Target, a bacterial GNAT family N-acetyltransferase: MRPPEVLETDRLRLRVPTLEDAPEIFLQYAQDPEVTKYLTWRPHQSIETALEFTRHQTEEWQNQEGAVFPWVITLKDDDCLLGMIRLHLEGHRADLGYVLARRHWNRGFATEAVRLLVDWSLAQTDIFRVWAVCDAENAASARVLEKAGMTREGLLRRWLVLPNLGDAPRDHWCYAKVKVGSLLVAEGLDRVEPGSTVGGIDPEDRADQAGEPE

Starting minibinder, 67 residues: MELEEVLEFAKEKGNKQLEELFKFFVERRKKSKDKEKFYRKIRRSLLELARVFNDEDALFVYFLMFN

The predicted pose of the binder on its target:
């Protein structure tokens, strides 16, 4: 299963990255230490770094066996780049992460983009769970996930090392939204094996915060 | 002002970020299928470089190219 290459809201277009996005990726957010604070990668030092990053993002879409789908988030009207959001599909689960440029915080864009992907994912017959994590101290990201309709499920202790915050792994909140209709017909939740083993999602590949308020 | 002229200006100023930005645009010019969109990205990038890095050379180039 593959998501659409383009998804839209009233204000936003999520679209496949192109190499021409690299200068805006760098200048808008990837060099900004305030944006990268809770991310799993360090601020980019050059447009060249952003170009290599962008090339890798375009290659994810070209991989026919791929399971990771990154979009740039743009304004519909003029293709102004606001950030990126990605979806990772694995069996009956989807997980997401996003980043927004600091100048575009507090405008509802992150919530709008996350809600779009949550809704799309749960509309698929084979996806039952959409989840994301955020650093336990990243209240702005937590509010975005909550406003997008996700529920806090618990604390993942020592979940990720965040390179911009030190060497020790940090606690993260786990948020999810799940498809619940099927459970009403099955008295036997015991017939559904409890999810206990998550396929090895590389913590460093997850843009699982964005550290920005709506 | 032409893209190659900006690149030479950036080299003369020792402005590595402006140089890197215009190396990218010179390389991508022939691959762009929408010239209006391409120059809109240049305009936007110059303004952001000026804003984010307080780059006076980028602001100067912005005015020459787009005003």
């Amino acid at each position: 299963m593959r998501p659409p290459e383009v998804l839209e809201t009233d204000r936003l277009r999520l679209r496949v990255p192109t190499l021409e996005d690299a200068p805006e990726i760098f200048l808008q957010y990837a060099q900004d230490p305030e944006v990268t604070k809770y991310l799993t990668w360090r601020p980019h030092q050059s447009i060249e770094t952003a170009l290599e990053f962008t090339r890798h993002q375009t290659e994810e879409w070209q991989n026919q066996e791929g399971a990771v789908f990154p979009w740039v988030i743009t304004l519909k009207d003029d293709d102004c780049l606001l950030g990126m959001i990605r979806l990772h599909l694995e069996g009956h689960r989807a997980d997401l992460g996003y980043v927004l440029a600091r100048r575009h915080w507090n405008r509802g864009f992150a919530t709008e983009a996350v809600r779009l992907l949550v809704d799309w994912s749960l509309a698929q017959t084979d996806i039952f769970r959409v989840w994301a994590v955020c650093d336990a101290e990243n209240a702005a990201s937590a509010r975005v996930l909550e406003k997008a309709g996700m529920t806090r499920e618990g604390l993942l202790r020592r979940w990720l090392v965040l390179p911009n915050l030190g060497d020790a792994p940090r606690d993260h909140w786990c948020y999810a939204k799940v498809k619940v209709g099927s459970l009403l017909v099955a008295e036997g939740l015991d017939r559904v094996e409890p999810g206990s083993t998550v396929g090895g999602i590389d913590p460093e590949d997850r843009a699982d915060q964005a550290g920005e308020p709506e | 002002m032409e893209l190659e002229e900006v690149l030479e200006f950036a080299k003369e100023k020792g402005n590595k970020q402006l140089e890197e930005l215009f190396k990218f645009f010179v390389e991508r010019r022939k691959k762009s299928k929408d010239k209006e969109k391409f120059y809109r990205k240049i305009r936007r990038s110059l303004l952001e470089l000026a804003r984010v890095f307080n780059d006076e050379d980028a602001l100067f180039v912005y005015f020459l190219m787009f005003n």

The site had a hydrophobic core of target Leu19, Pro23, Leu27, Ile47 and Leu51. Beside it lay an acidic patch (Glu20, Asp21, Glu24, Asp78, Asp79), with Arg15 and Arg103 at the margins. The binder covered this surface with its second and third helices. All structures and binding outcomes here were computed rather than measured.

## Design 1: S45V/E48D

In helix 3, binder Ser45 grazed target Pro23, Glu24 and Leu27, while binder Glu48 lay against Leu27 and Gln28 and paired with Arg103. Relative to the start, S45V/E48D made a poorer predicted binder. Val45 met target Leu27, and Asp48 kept the salt bridge while hydrogen bonding to Gln28. Elsewhere, binder Arg44 lost its bridge to target Asp78, which may have contributed.

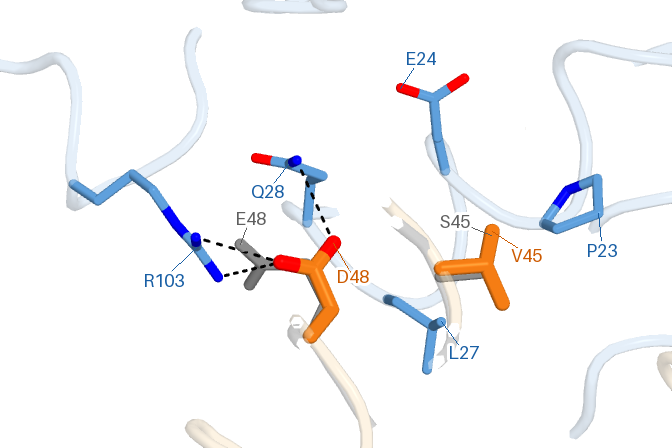
S45V/E48D near target Leu27, Gln28 and Arg103, with old side chains gray, new ones orange and target residues blue. Only one of the repeated predictions is pictured each time, with dashes for its possible hydrogen bonds; only those that persist from model to model count as bonds in the text.

## Design 2: K37E

Binder Lys37 formed a salt bridge with target Asp79 but also sat near Arg15. According to the prediction, K37E bound about as well as the start, and it was not kept. Glu37 now had target Asp79 as its like-charged neighbor, so it probably traded one repulsion for another.

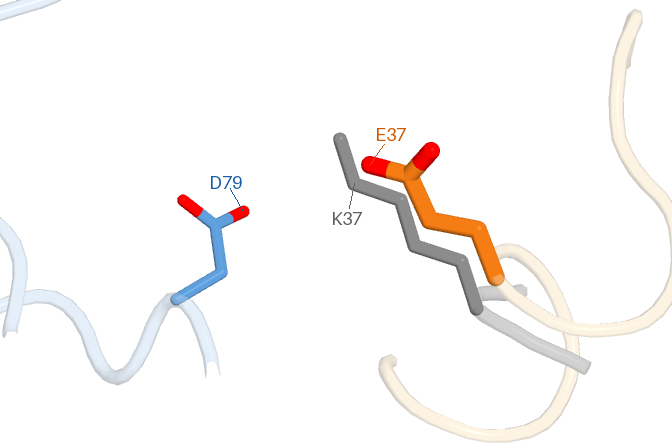
K37E beside target Asp79.

## Design 3: F24Y

Binder Phe24, in helix 2, nestled among target Leu19, Glu20, Pro23 and Leu51. F24Y sharply reduced predicted binding compared with the start. The variant could not be placed reliably, perhaps because the added hydroxyl suited this largely nonpolar spot badly.

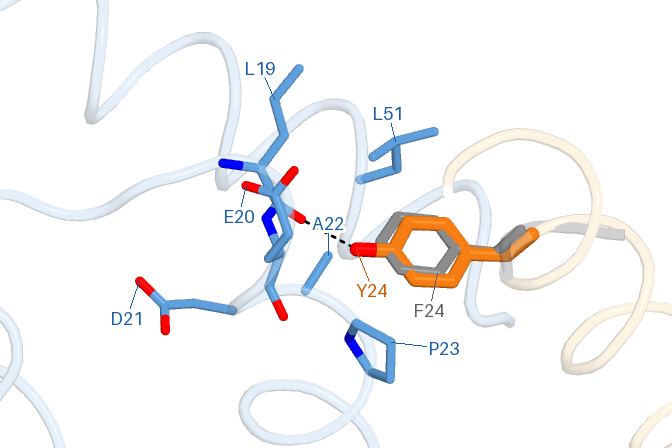
F24Y among target Leu19, Glu20, Pro23 and Leu51.

## Design 4: L21W/K41H

Binder Leu21 touched target Pro23 and Ile47, and binder Lys41 bridged to Asp21, Glu24 and Asp79. With L21W/K41H introduced, predicted affinity fell far below that of the start. No dependable binding mode emerged. Tryptophan may have been too bulky, or the mostly neutral histidine a poor partner for three carboxylates.

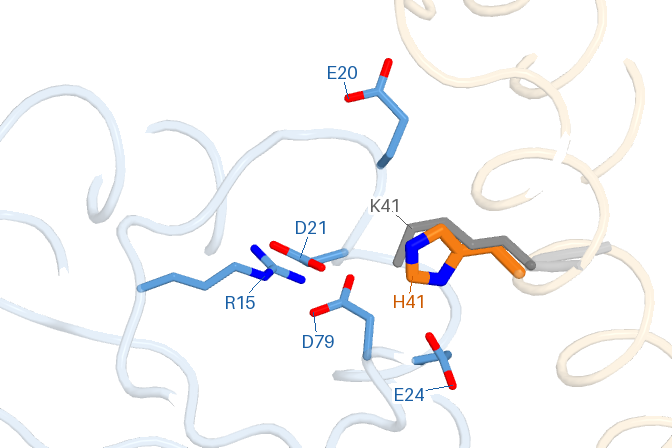
K41H with target Arg15, Asp21, Glu24 and Asp79.

## Design 5: F24N

This substitution replaced the binder ring lying on target Pro23 and Leu51 with a small amide. Relative to the start, F24N made a much poorer predicted binder. Its placement was uncertain, but lost hydrophobic surface was a plausible cause.

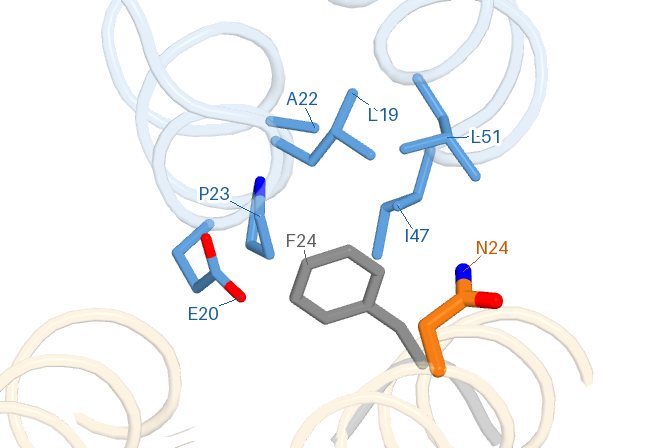
F24N overlaid on the earlier pose, near target Pro23, Ile47 and Leu51.

## Design 6: R28Q/L49I

Binder Arg28 leaned on target Leu19 and paired with Glu20, while binder Leu49 contacted Leu27. R28Q/L49I was predicted to bind far worse than the start. Gln28 only brushed the old partners. Ile49 still reached target Leu27, but binder Phe53 no longer did. Either the missing salt bridge or the altered packing could have been responsible.

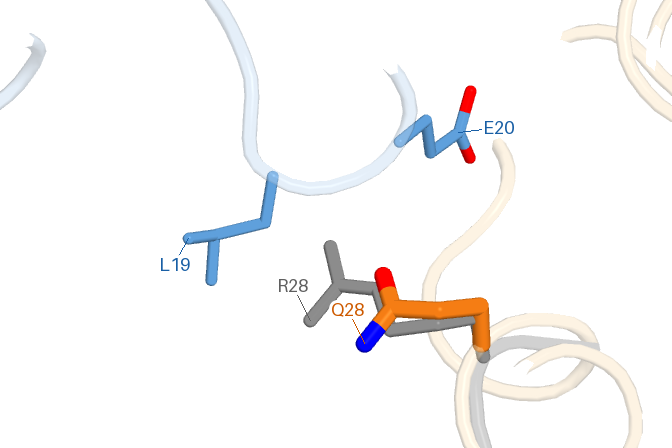
R28Q beside target Leu19 and Glu20.

## Design 7: F24E

Here a carboxylate replaced binder Phe24 next to target Leu19, Glu20 and Pro23. The computed effect of F24E was a large drop in binding from the start. The complex was poorly defined, though burying a negative charge beside target Glu20 would likely be costly.

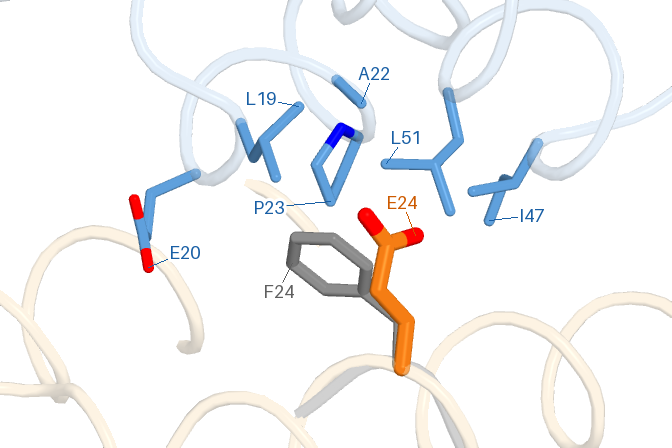
F24E superimposed on the earlier pose, near target Leu19, Glu20 and Pro23.

## Design 8: V52Y/F53L

Binder Val52 skimmed target Leu27 and Gln31, while binder Phe53 rested on both and on Phe26. With V52Y/F53L introduced, modelled affinity fell steeply from the starting level. There was no trustworthy pose to show whether tyrosine crowded the interface or the phenylalanine ring was missed.

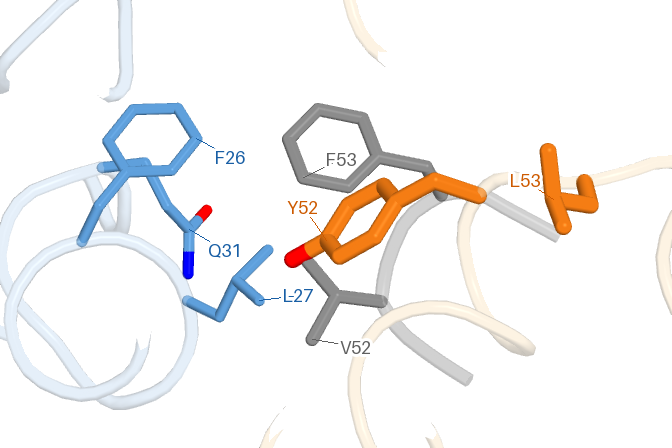
V52Y/F53L overlaid on the earlier pose, with target Phe26, Leu27 and Gln31.

## Design 9: R44E

Binder Arg44 bridged to target Glu24 and Asp78, hydrogen bonded to the Asp78 backbone and touched Cys80. Relative to the start, R44E gave a weaker predicted binder. Glu44 kept none of these interactions and sat near target Glu24, suggesting repulsion. Binder Lys41 also lost its bridge to target Asp79.

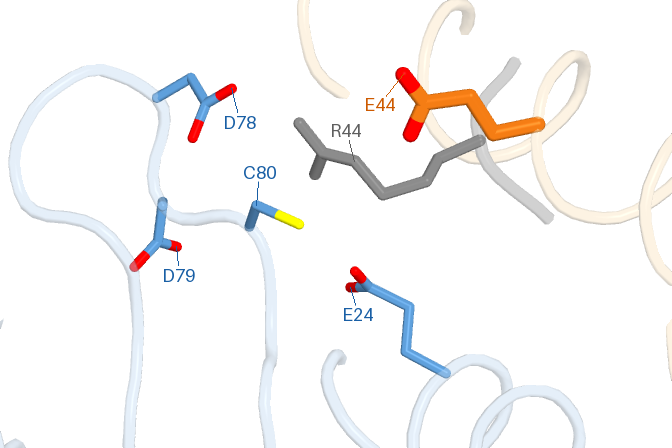
R44E facing target Glu24, Asp78, Asp79 and Cys80.

## Design 10: Q17K/E48D

Binder Gln17, in helix 2, made glancing contact with target Phe26 and Ile47, and binder Glu48 paired with Arg103. According to the prediction, Q17K/E48D bound better than the start, and it became the best design so far. Lys17 settled against target Phe26, while Asp48 made the same contacts as in design 1. That comparison hinted at a benefit from Lys17 or a cost from Val45, but neither was tested alone.

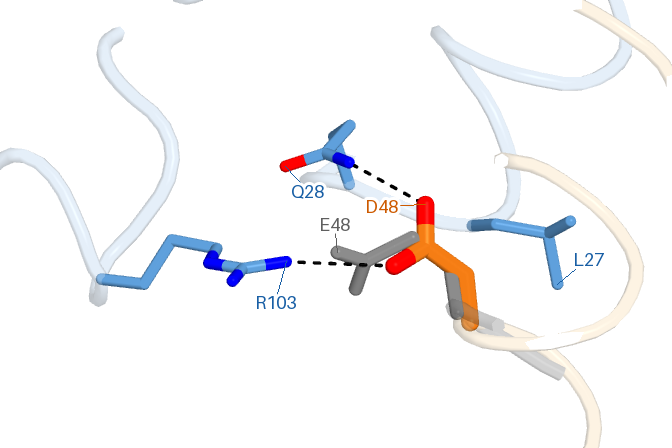
E48D with target Leu27, Gln28 and Arg103.

## Design 11: D48I

Binder Asp48 touched target Leu27, hydrogen bonded to Gln28 and bridged to Arg103. D48I improved predicted binding over the best design so far and was carried forward with Lys17. Ile48 gave up both polar links and packed against target Leu27 and Gln28. Binder Phe24 exchanged target Leu19 for Ala22 and Ile47, and binder Lys17 left Phe26. Nonpolar packing apparently outweighed the salt bridge, perhaps because isoleucine sheds water more cheaply than aspartate.

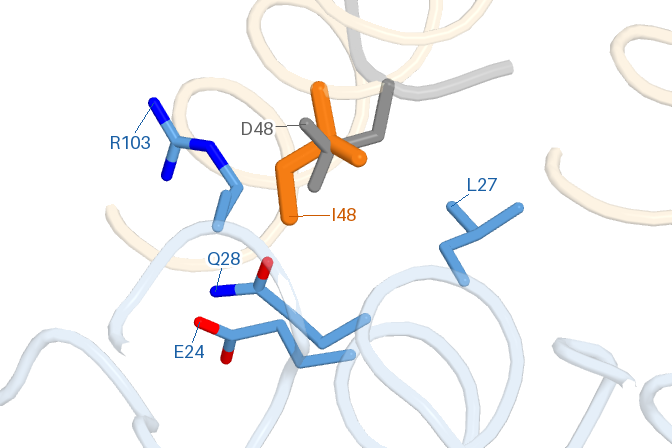
D48I near target Leu27, Gln28 and Arg103.

## Design 12: I42W/I48D

Binder Ile42 had no persistent target contact, whereas Ile48 covered target Leu27 and Gln28. With I42W/I48D introduced, predicted affinity fell far below that of design 11. Asp48 recovered its polar links, binder Val52 lost contact with target Arg103, and Trp42 found no stable partner. Undoing D48I probably explained part of the loss.

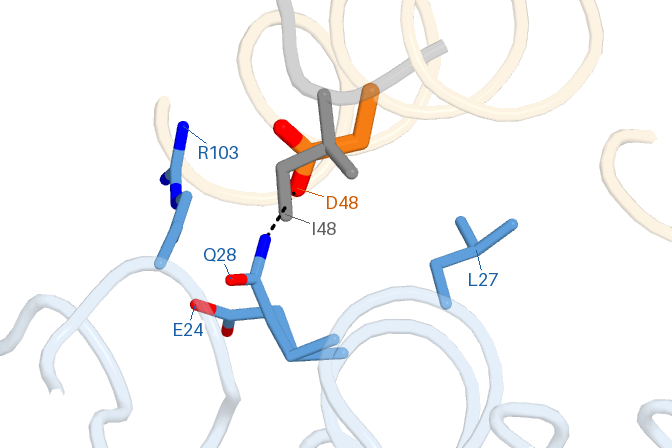
I48D near target Glu24, Leu27, Gln28 and Arg103.

## Design 13: F24Y

Binder Phe24 now sat among target Glu20, Ala22, Pro23, Ile47 and Leu51. Relative to the best design so far, F24Y made a far poorer predicted binder. Tyr24 hydrogen bonded to the backbone of target Leu19 but retained packing only with Pro23. Accommodating the hydroxyl seemingly cost the ring its snug fit.

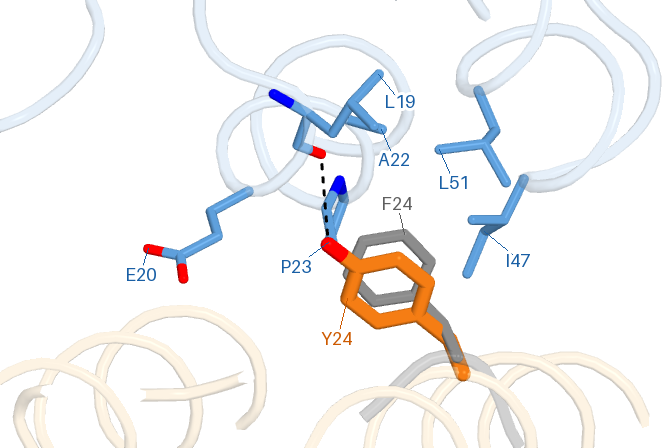
F24Y with target Leu19, Ala22, Pro23 and Ile47.

## Design 14: I42W/S45V

Binder Ile42 lay off the interface, and binder Ser45 just reached target Pro23, Glu24 and Leu27. I42W/S45V was computed to bind much worse than design 11. Val45 contacted target Leu27 and Trp42 stayed unengaged, while binder Phe24 lost Ala22 and Ile47. Extra bulk may have shifted the helices, though neither substitution could be singled out.

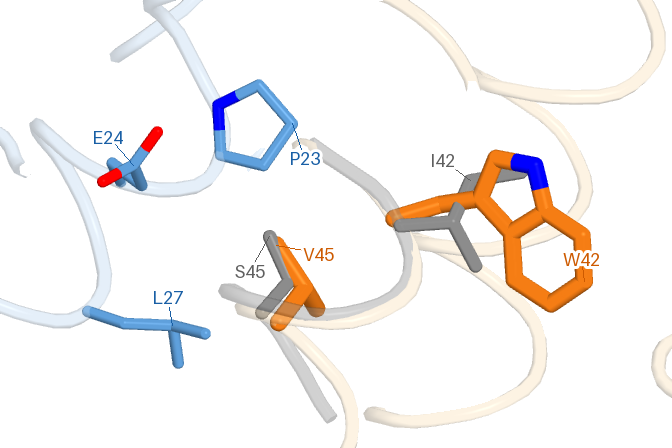
I42W/S45V with target Pro23, Glu24 and Leu27.

## Design 15: R29K/I48D

Binder Arg29, in helix 2, made no lasting target contact, and binder Ile48 lay on target Leu27 and Gln28. R29K/I48D reduced predicted binding relative to the best design so far. Lys29 stayed off the target, and Asp48 hydrogen bonded to target Gln28 without bridging to Arg103. Losing the isoleucine was the likelier cause.

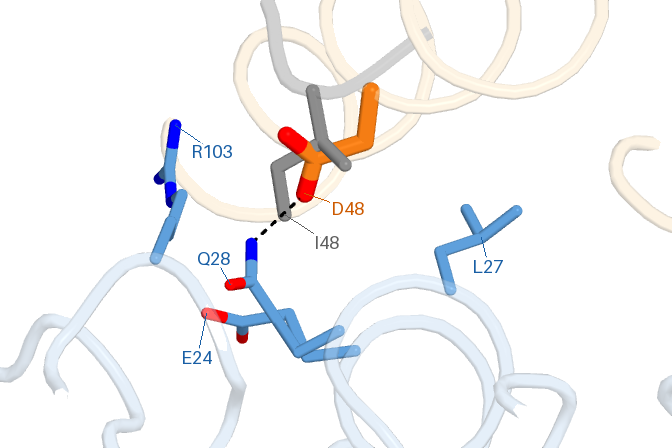
I48D beside target Leu27, Gln28 and Arg103.

## What the target wants

The overall best was design 11, Q17K/E48I relative to the start, and it was predicted to bind far better than that original binder.

Final sequence: MELEEVLEFAKEKGNKKLEELFKFFVERRKKSKDKEKFYRKIRRSLLILARVFNDEDALFVYFLMFN

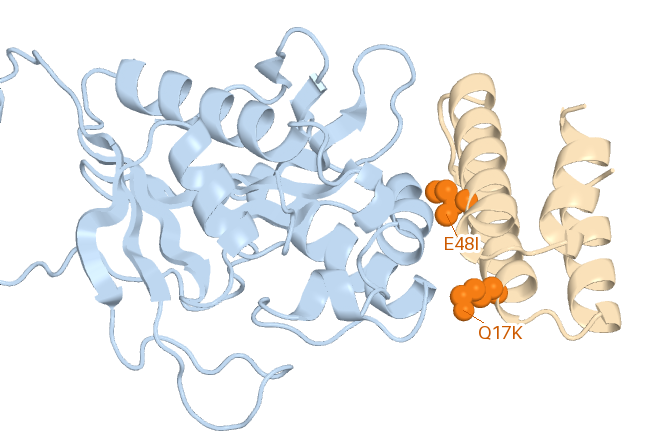
The final complex, with the target pale blue, the binder pale orange and the Q17K/E48I side chains as orange spheres.

The predictions favored a hydrophobic center, with binder Leu21, Phe24 and Phe25 around target Pro23, and binder Ile48, Leu49 and Phe53 around target Leu27. Single substitutions gave the clearest evidence: phenylalanine far outperformed tyrosine, asparagine and glutamate at position 24, and isoleucine beat aspartate at 48. Lys17 was retained, but its own contribution remained unresolved.

Facing the acidic patch, the predictions favored positive side chains, most clearly binder Arg44 and, on evidence from paired substitutions only, Arg28 and Lys41. Position 37 tolerated charge reversal. The choices to avoid were polar groups at 24 and negative charge at 44. Tryptophan at 21 or 42, valine at 45 and V52Y/F53L were also suspect, having appeared only in double substitutions predicted to bind worse.